# Side-chain changes in a minibinder against a SUKH superfamily protein

A proline flanked by leucines marks the binding site on this target, a SUKH superfamily protein from Gammaproteobacteria. It sits in a loop between an acidic helix and an arginine. The starting design was a helical minibinder of 88 residues.

Target sequence: MQEIIDELLSVADDVAYPLDEPDFDDIVRVEEAILLPLSRSLKTFLEECSHITHGRYEPVTVADEQSHTYLAEVTAKAWSEGIPRDCVPLCEHGANLFVVTLDDEVALYENGELSDKTWPSIWHWVEEVWIRDSEY

Starting binder sequence: SLSEEHIRAFRLSDRIVDAIRDGEVPESIIVQVFVQAALDFEEEDFSEEDKKEYLEKLRELYKKLLEVAKSEKIREELIKRYNEFFNN

Folding the sequences together gives this model.
């Protein structure tokens, strides 16, 4: 985990206006807004990684309620479009949606339909998709 | 005593129970709420006193979740997960 976070930091884009780092209250606020507890691995991702800018993917964030990546809004949209209520979006990209499942795996929805592509953890997704900037 | 993070997590769970009772949140997430609280226990190093306090709150949460579970399928799964956690 820490090695993957360090690798993500090593490839981070240098941006003029960096994203705000979240605090614990930001995480609690989104859990209360969506009325679903988040997994420890998703909380760690939000705390340690979600403020990092890299490549084509813009994962969900919790520090800025006005962001297009704000977890509560992305989640509400996904659930209204038929994503299961116990899954939480990790990252939107075009017509695709990566979600965190009940078992703490990542699954890919393509055009609103579940695909056969999965990753065993958020950290596998960070390594194989986000850091490598892989096209999906 | 339990950390503020754990106290807030149980408060969130109580809010979810109320929302399910009021029809604002679907009962489909009942099992998730219990499973996540059980996983949080397994992933944390507690003192023996804090373990007892957490498990007492987890049992109370189970009872509240079972009270608002209307579907037989959801009730059966919740009971199964409770027994797997506490009886294994």
């Amino acid at each position: 985990m820490q090695e993957i976070i360090d690798e993500l930091l090593s490839v981070a884009d240098d941006v003029a206006y960096p994203l705000d780092e979240p605090d614990f209250d930001d995480i609690v606020r989104v859990e209360e807004a969506i009325l679903l507890p988040l997994s420890r691995s998703l909380k760690t991702f939000l705390e340690e990684c979600s403020h990092i800018t890299h490549g084509r993917y813009e994962p969900v964030t919790v520090a800025d309620e006005q962001s297009h990546t704000y977890l509560a809004e992305v989640t509400a949209k996904a659930w209204s479009e038929g994503i299961p209520r116990d899954c939480v979006p990790l990252c939107e990209h075009g017509a695709n949606l990566f979600v965190v499942t009940l078992d703490d795996e990542v699954a890919l929805y393509e055009n609103g339909e579940l695909s056969d592509k999965t990753w065993p953890s958020i950290w596998h997704w960070v390594e194989e998709v986000w850091i490598r900037d892989s096209e999906y | 005593s339990l950390s503020e993070e754990h106290i807030r997590a149980f408060r969130l769970s109580d809010r979810i129970v109320d929302a399910i009772r009021d029809g604002e949140v679907p009962e489909s997430i009942i099992v998730q709420v219990f499973v996540q609280a059980a996983l949080d226990f397994e992933e944390e190093d507690f003192s023996e006193e804090d373990k007892k306090e957490y498990l007492e709150k987890l049992r109370e949460l189970y009872k509240k979740l079972l009270e608002v579970a209307k579907s037989e399928k959801i009730r059966e799964e919740l009971i199964k997960r409770y027994n797997e956690f506490f009886n294994n």

The binder's first helix lay along target F24, D25, V28, E31 and E32. Its second helix crossed target L36, P37 and S39 and reached R40. All structures and outcomes here were computed, and no affinity was measured. Each mutant was made from, and compared with, the best design at that point, called the working design.

## 1. Q36R

Q36R, in the binder's second helix, was predicted to leave binding about the same. Like glutamine, arginine lay against target P37 and S39, and it added a hydrogen bond to the target L102 backbone and a salt bridge to target D104. The loss of the bridge between binder E43 and target R40 may have offset these gains. The mutation was not kept.

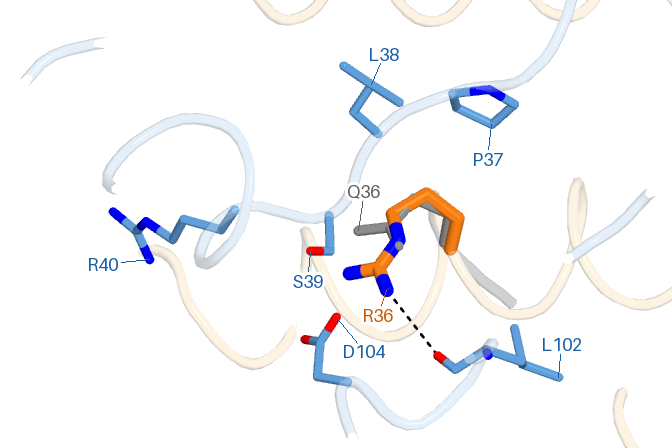
Binder Q36R near target P37, S39, L102 and D104, with the old side chain in gray, the new one in orange and target residues in blue. Each close-up shows one of several predicted models, with close polar atoms joined by dashes; some don't hold up in repeat predictions, and the text doesn't count them.

## 2. L12V

L12V, in the first helix, was predicted to weaken binding. Leucine had rested against target E31, E32 and P37, whereas the shorter valine reached only the glutamates. Among other shifts, binder Q36 also lost P37, suggesting poorer coverage of the proline's nonpolar ring. Leucine stayed.

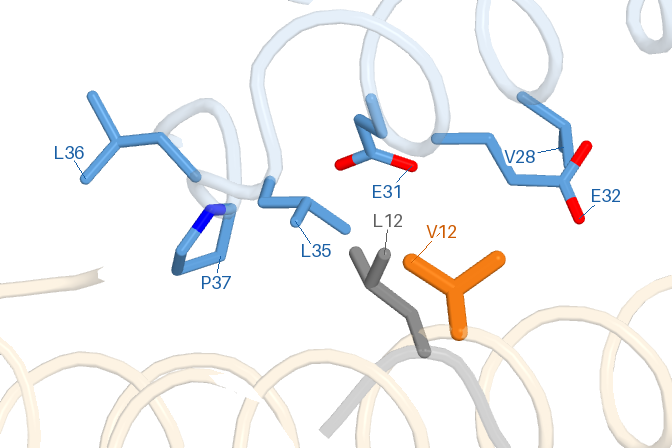
Binder L12V with target E31, E32 and P37.

## 3. L12A

L12A was predicted to weaken binding greatly. Of leucine's partners, alanine retained only target E32, and binder E5 and R8 came close to like charges on the target, D25 and R29 respectively. The trend from leucine through valine to alanine suggested that this position needed enough bulk to fill the space between the target's helix and loop. The mutant was discarded.

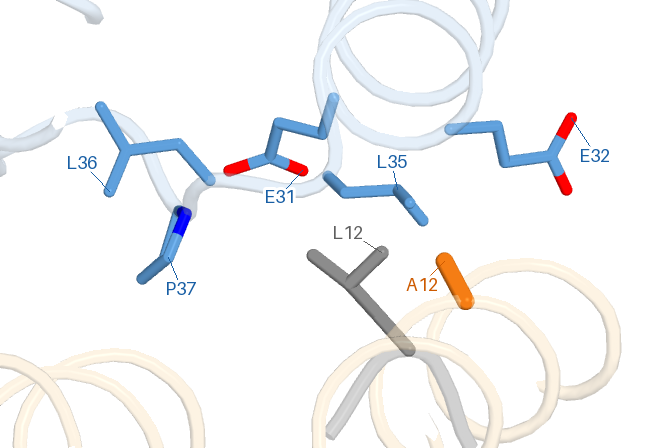
Binder L12A beside target E31, E32 and P37.

## 4. E44D

The loop mutation E44D had little effect on predicted binding. Aspartate formed the same salt bridge with target R40 as glutamate, so either length of acidic side chain appeared to serve. The working design was unchanged.

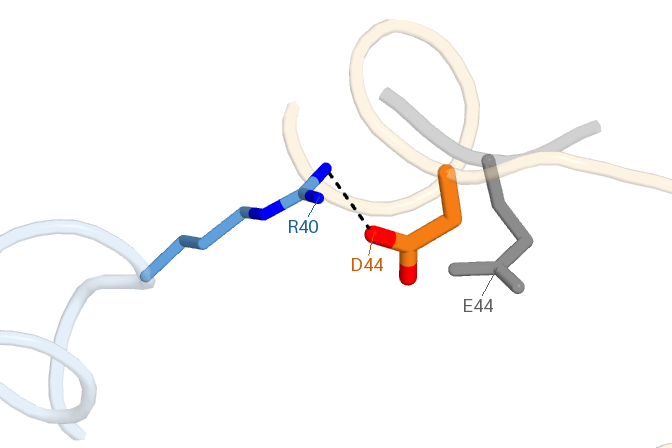
Binder E44D and target R40.

## 5. Q36L

With Q36L, predicted binding again stayed roughly level. Leucine took over glutamine's contacts with target P37 and S39, and making this position nonpolar brought no evident benefit. Glutamine was retained.

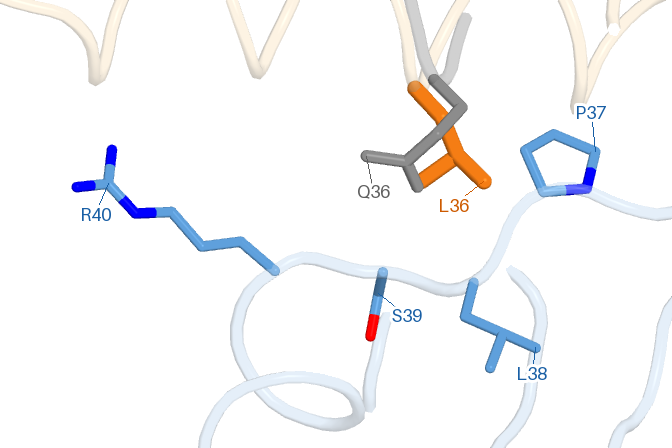
Binder Q36L next to target P37 and S39.

## 6. V33I

V33I, in the second helix, was predicted to weaken binding. Valine had only grazed target P37. Isoleucine pressed against the ring, but binder Q36 lost its own contact there. The extra methyl group may have crowded the site, trading one contact for another, and it was not adopted.

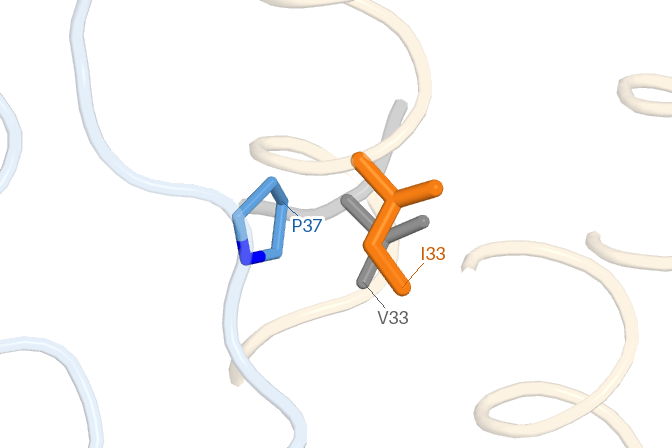
Binder V33I and target P37.

## 7. I29D

I29D, early in the second helix, was predicted to weaken binding sharply. Isoleucine had packed against target L36 and R85. Aspartate formed a salt bridge with R85 but lost L36, and binder E43 lost its bridge to target R40. The new ion pair probably could not repay the cost of removing nonpolar packing and placing a charge beside a leucine. Isoleucine stayed.

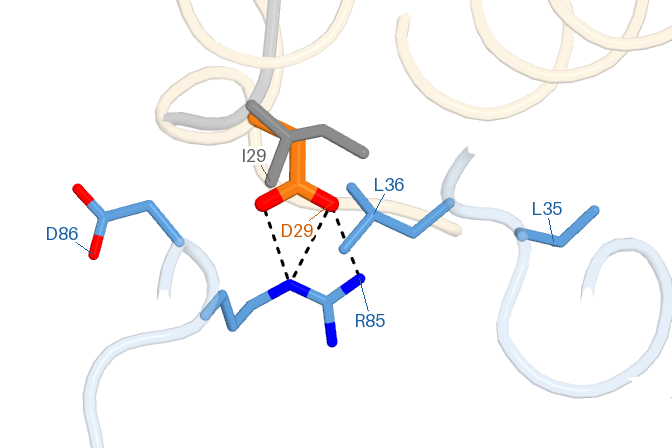
Binder I29D with target L36 and R85.

## 8. L39F

L39F, later in the second helix, was predicted to strengthen binding. Leucine had made no consistent contact, whereas phenylalanine lay against target R40, whose long side chain and flat charged group can suit an aromatic ring.

Other contacts rearranged as well. Binder R8 replaced R15 as the salt-bridge partner of target E32, and binder S28 gained a hydrogen bond to target D86, while binder L12 left target P37. The gain therefore could not be assigned to the ring contact alone. This mutant became the working design.

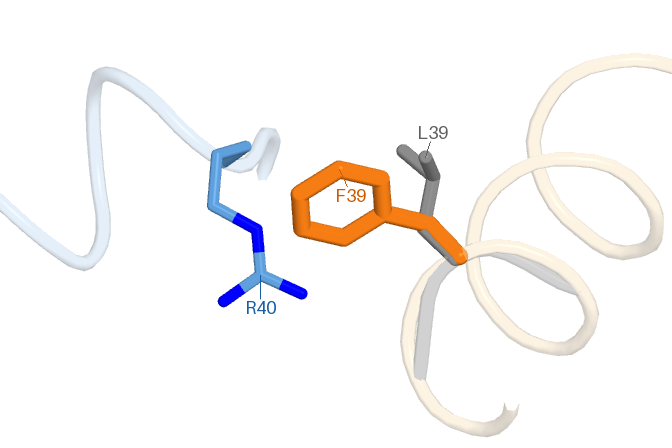
Binder L39F and target R40, with the old binder laid onto the new pose.

## 9. E43L

E43L, at the end of the second helix, was predicted to weaken binding substantially. In the L39F design, this glutamate no longer had a stable target contact. Leucine packed against target R40, while the binder's R8 bridge to target E32 and S28 bond to target D86 disappeared. Removing negative charge near R40 may have been costly, but the contacts did not explain so large a drop. Glutamate was kept.

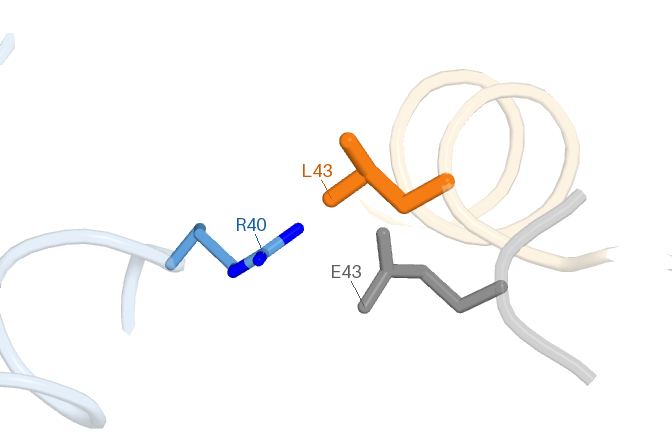
Binder E43L beside target R40.

## 10. Q36R

Made this time alongside F39, Q36R was predicted to weaken binding. Glutamine had only brushed target L38, S39, R40 and K43. Arginine packed against target P37 and S39 and hydrogen-bonded to the backbone of T101 and L102. However, the binder shifted, and its R8 lost target V28 and E32. A mutation that had been neutral earlier seemed to fit this arrangement less well, and it was rejected.

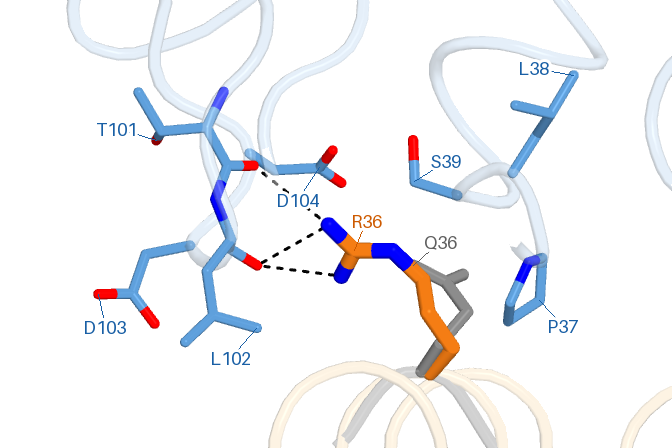
Binder Q36R with target P37, S39, T101 and L102, the old binder laid onto the new pose.

## 11. D40E

Lengthening an acidic side chain in the second helix, D40E, was predicted to weaken binding. Both residues formed a salt bridge with target R40, so the local contact did not account for the difference. Binder R8 again lost target V28 and E32, perhaps because the longer side chain altered how the binder sat. Aspartate remained.

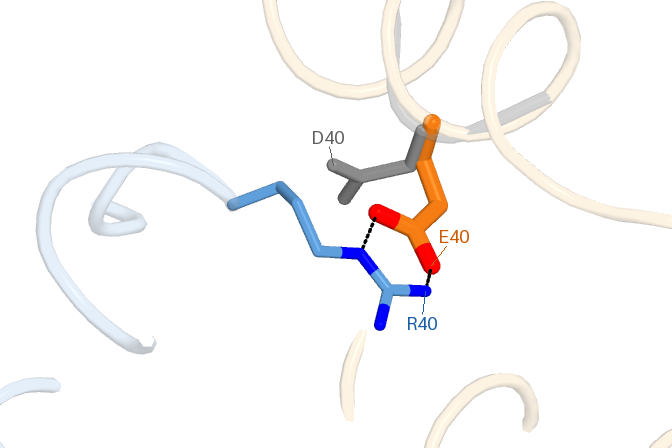
Binder D40E and target R40, with the old binder laid onto the new pose.

## 12. R8F

R8F, in the first helix, was also predicted to weaken binding. Arginine had lain against target V28 and formed salt bridges with D25 and E32. Phenylalanine touched V28 and E32 but could not pair with their acidic surroundings, and binder F39 lost target R40. This face of the target appeared to favor a positive charge, and arginine was kept.

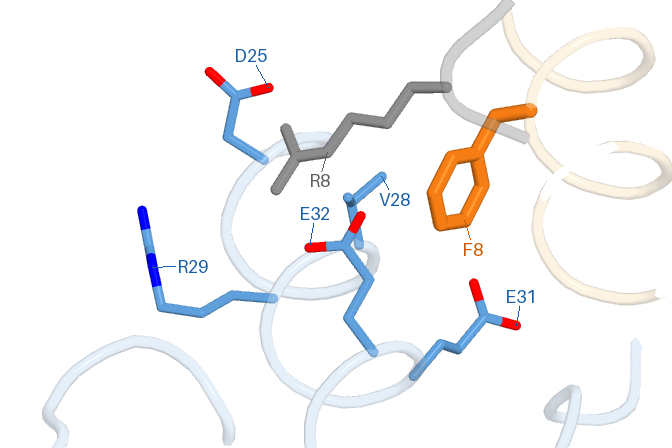
Binder R8F near target D25, V28 and E32.

## 13. Q32Y

Q32Y, in the second helix, was predicted to strengthen binding. Glutamine had made only glancing contact with target P37, L38, S39 and L102. Tyrosine packed against target L36, P37, D86 and L102 and hydrogen-bonded to the P37 backbone. Its broad ring and polar tip plausibly suited an underfilled, partly nonpolar hollow.

Binder L12, V25 and I29 regained target P37, L35 and R85, respectively. The binder's R8 bridge to target E32 and S28 bond to target D86 were lost here too, so their loss alone was unlikely to explain the preceding declines. The working design now carried L39F and Q32Y.

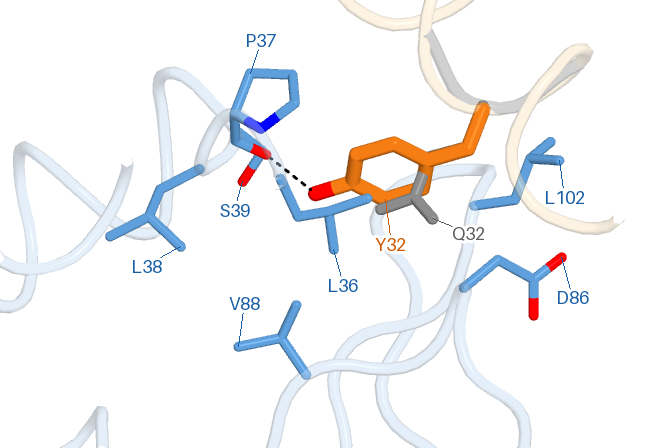
Binder Q32Y among target L36, P37, D86 and L102, with the old binder laid onto the new pose.

## 14. R81E

The charge reversal R81E, in the fourth helix, was predicted to weaken binding. Arginine had formed a salt bridge with target D103. Glutamate found no lasting partner, as expected of an acid near another acid, and binder V31 lost target L102. Arginine stayed.

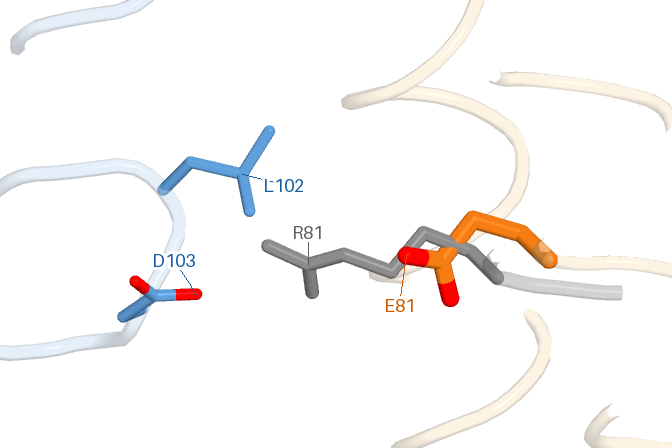
Binder R81E near target L102 and D103.

## 15. Q36M

Q36M made no clear difference to predicted binding. Glutamine now touched target S39 and hydrogen-bonded to the L102 backbone. Methionine gave up that bond for packing against target P37, S39 and L102, while binder V35 lost L102. The exchange appeared roughly even and was not carried forward.

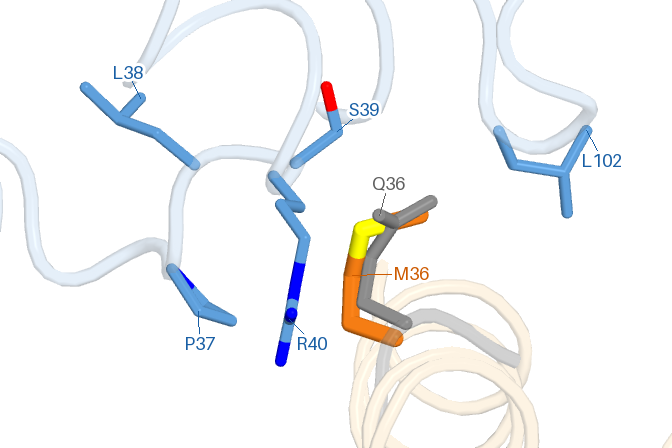
Binder Q36M with target P37, S39 and L102.

## 16. L12F

L12F was predicted to leave binding essentially unchanged. Phenylalanine kept leucine's contacts with target E31, E32 and P37 and added L35 and L36, although binder V35 lost target L102. Leucine apparently already supplied enough bulk, and it was retained.

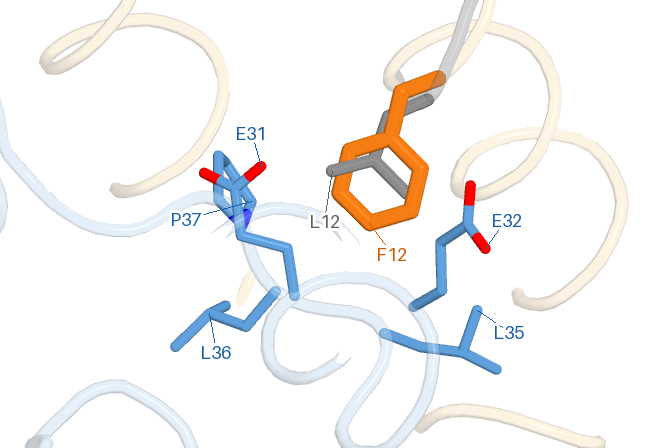
Binder L12F against target E31, E32, L35, L36 and P37.

## The final design

The best design combined Q32Y and L39F. It was predicted to bind far more strongly than the starting design, with a confidently modelled interface.

Final binder sequence: SLSEEHIRAFRLSDRIVDAIRDGEVPESIIVYVFVQAAFDFEEEDFSEEDKKEYLEKLRELYKKLLEVAKSEKIREELIKRYNEFFNN

In this complex, binder F39 lay against target D103 rather than R40, and R40 paired with binder E5, so the phenylalanine's partner depended on the rest of the design.

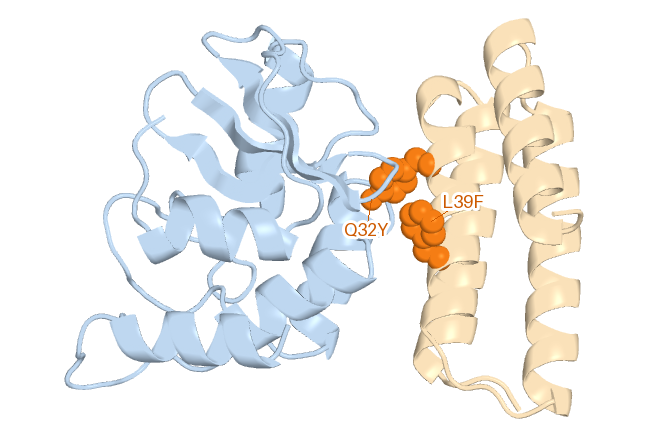
The final complex, with the target in pale blue, the binder in pale orange and the side chains that differ from the start as orange spheres.

## What the target wants from a binder

The predictions favored nonpolar coverage of target L35, L36, P37 and L102. On the binder, this meant leucine or phenylalanine at position 12, isoleucine at 29 and tyrosine at 32, which also hydrogen-bonded to the target backbone. Phenylalanine was preferred to leucine at 39. Around this core, the predictions favored arginines at binder positions 8 and 81, facing target D25 and D103, along with aspartate at 40 and glutamate at 43. Position 44 accepted either acid, and position 36 tolerated leucine or methionine without gain.

The changes to avoid, by these predictions, were shrinking binder L12, placing an acid at 29 or 81, replacing R8 or E43 with the nonpolar residues tried, enlarging V33 or D40, and putting arginine at 36 once F39 was present. An added contact or salt bridge did not by itself improve predicted binding, and it often came with losses elsewhere.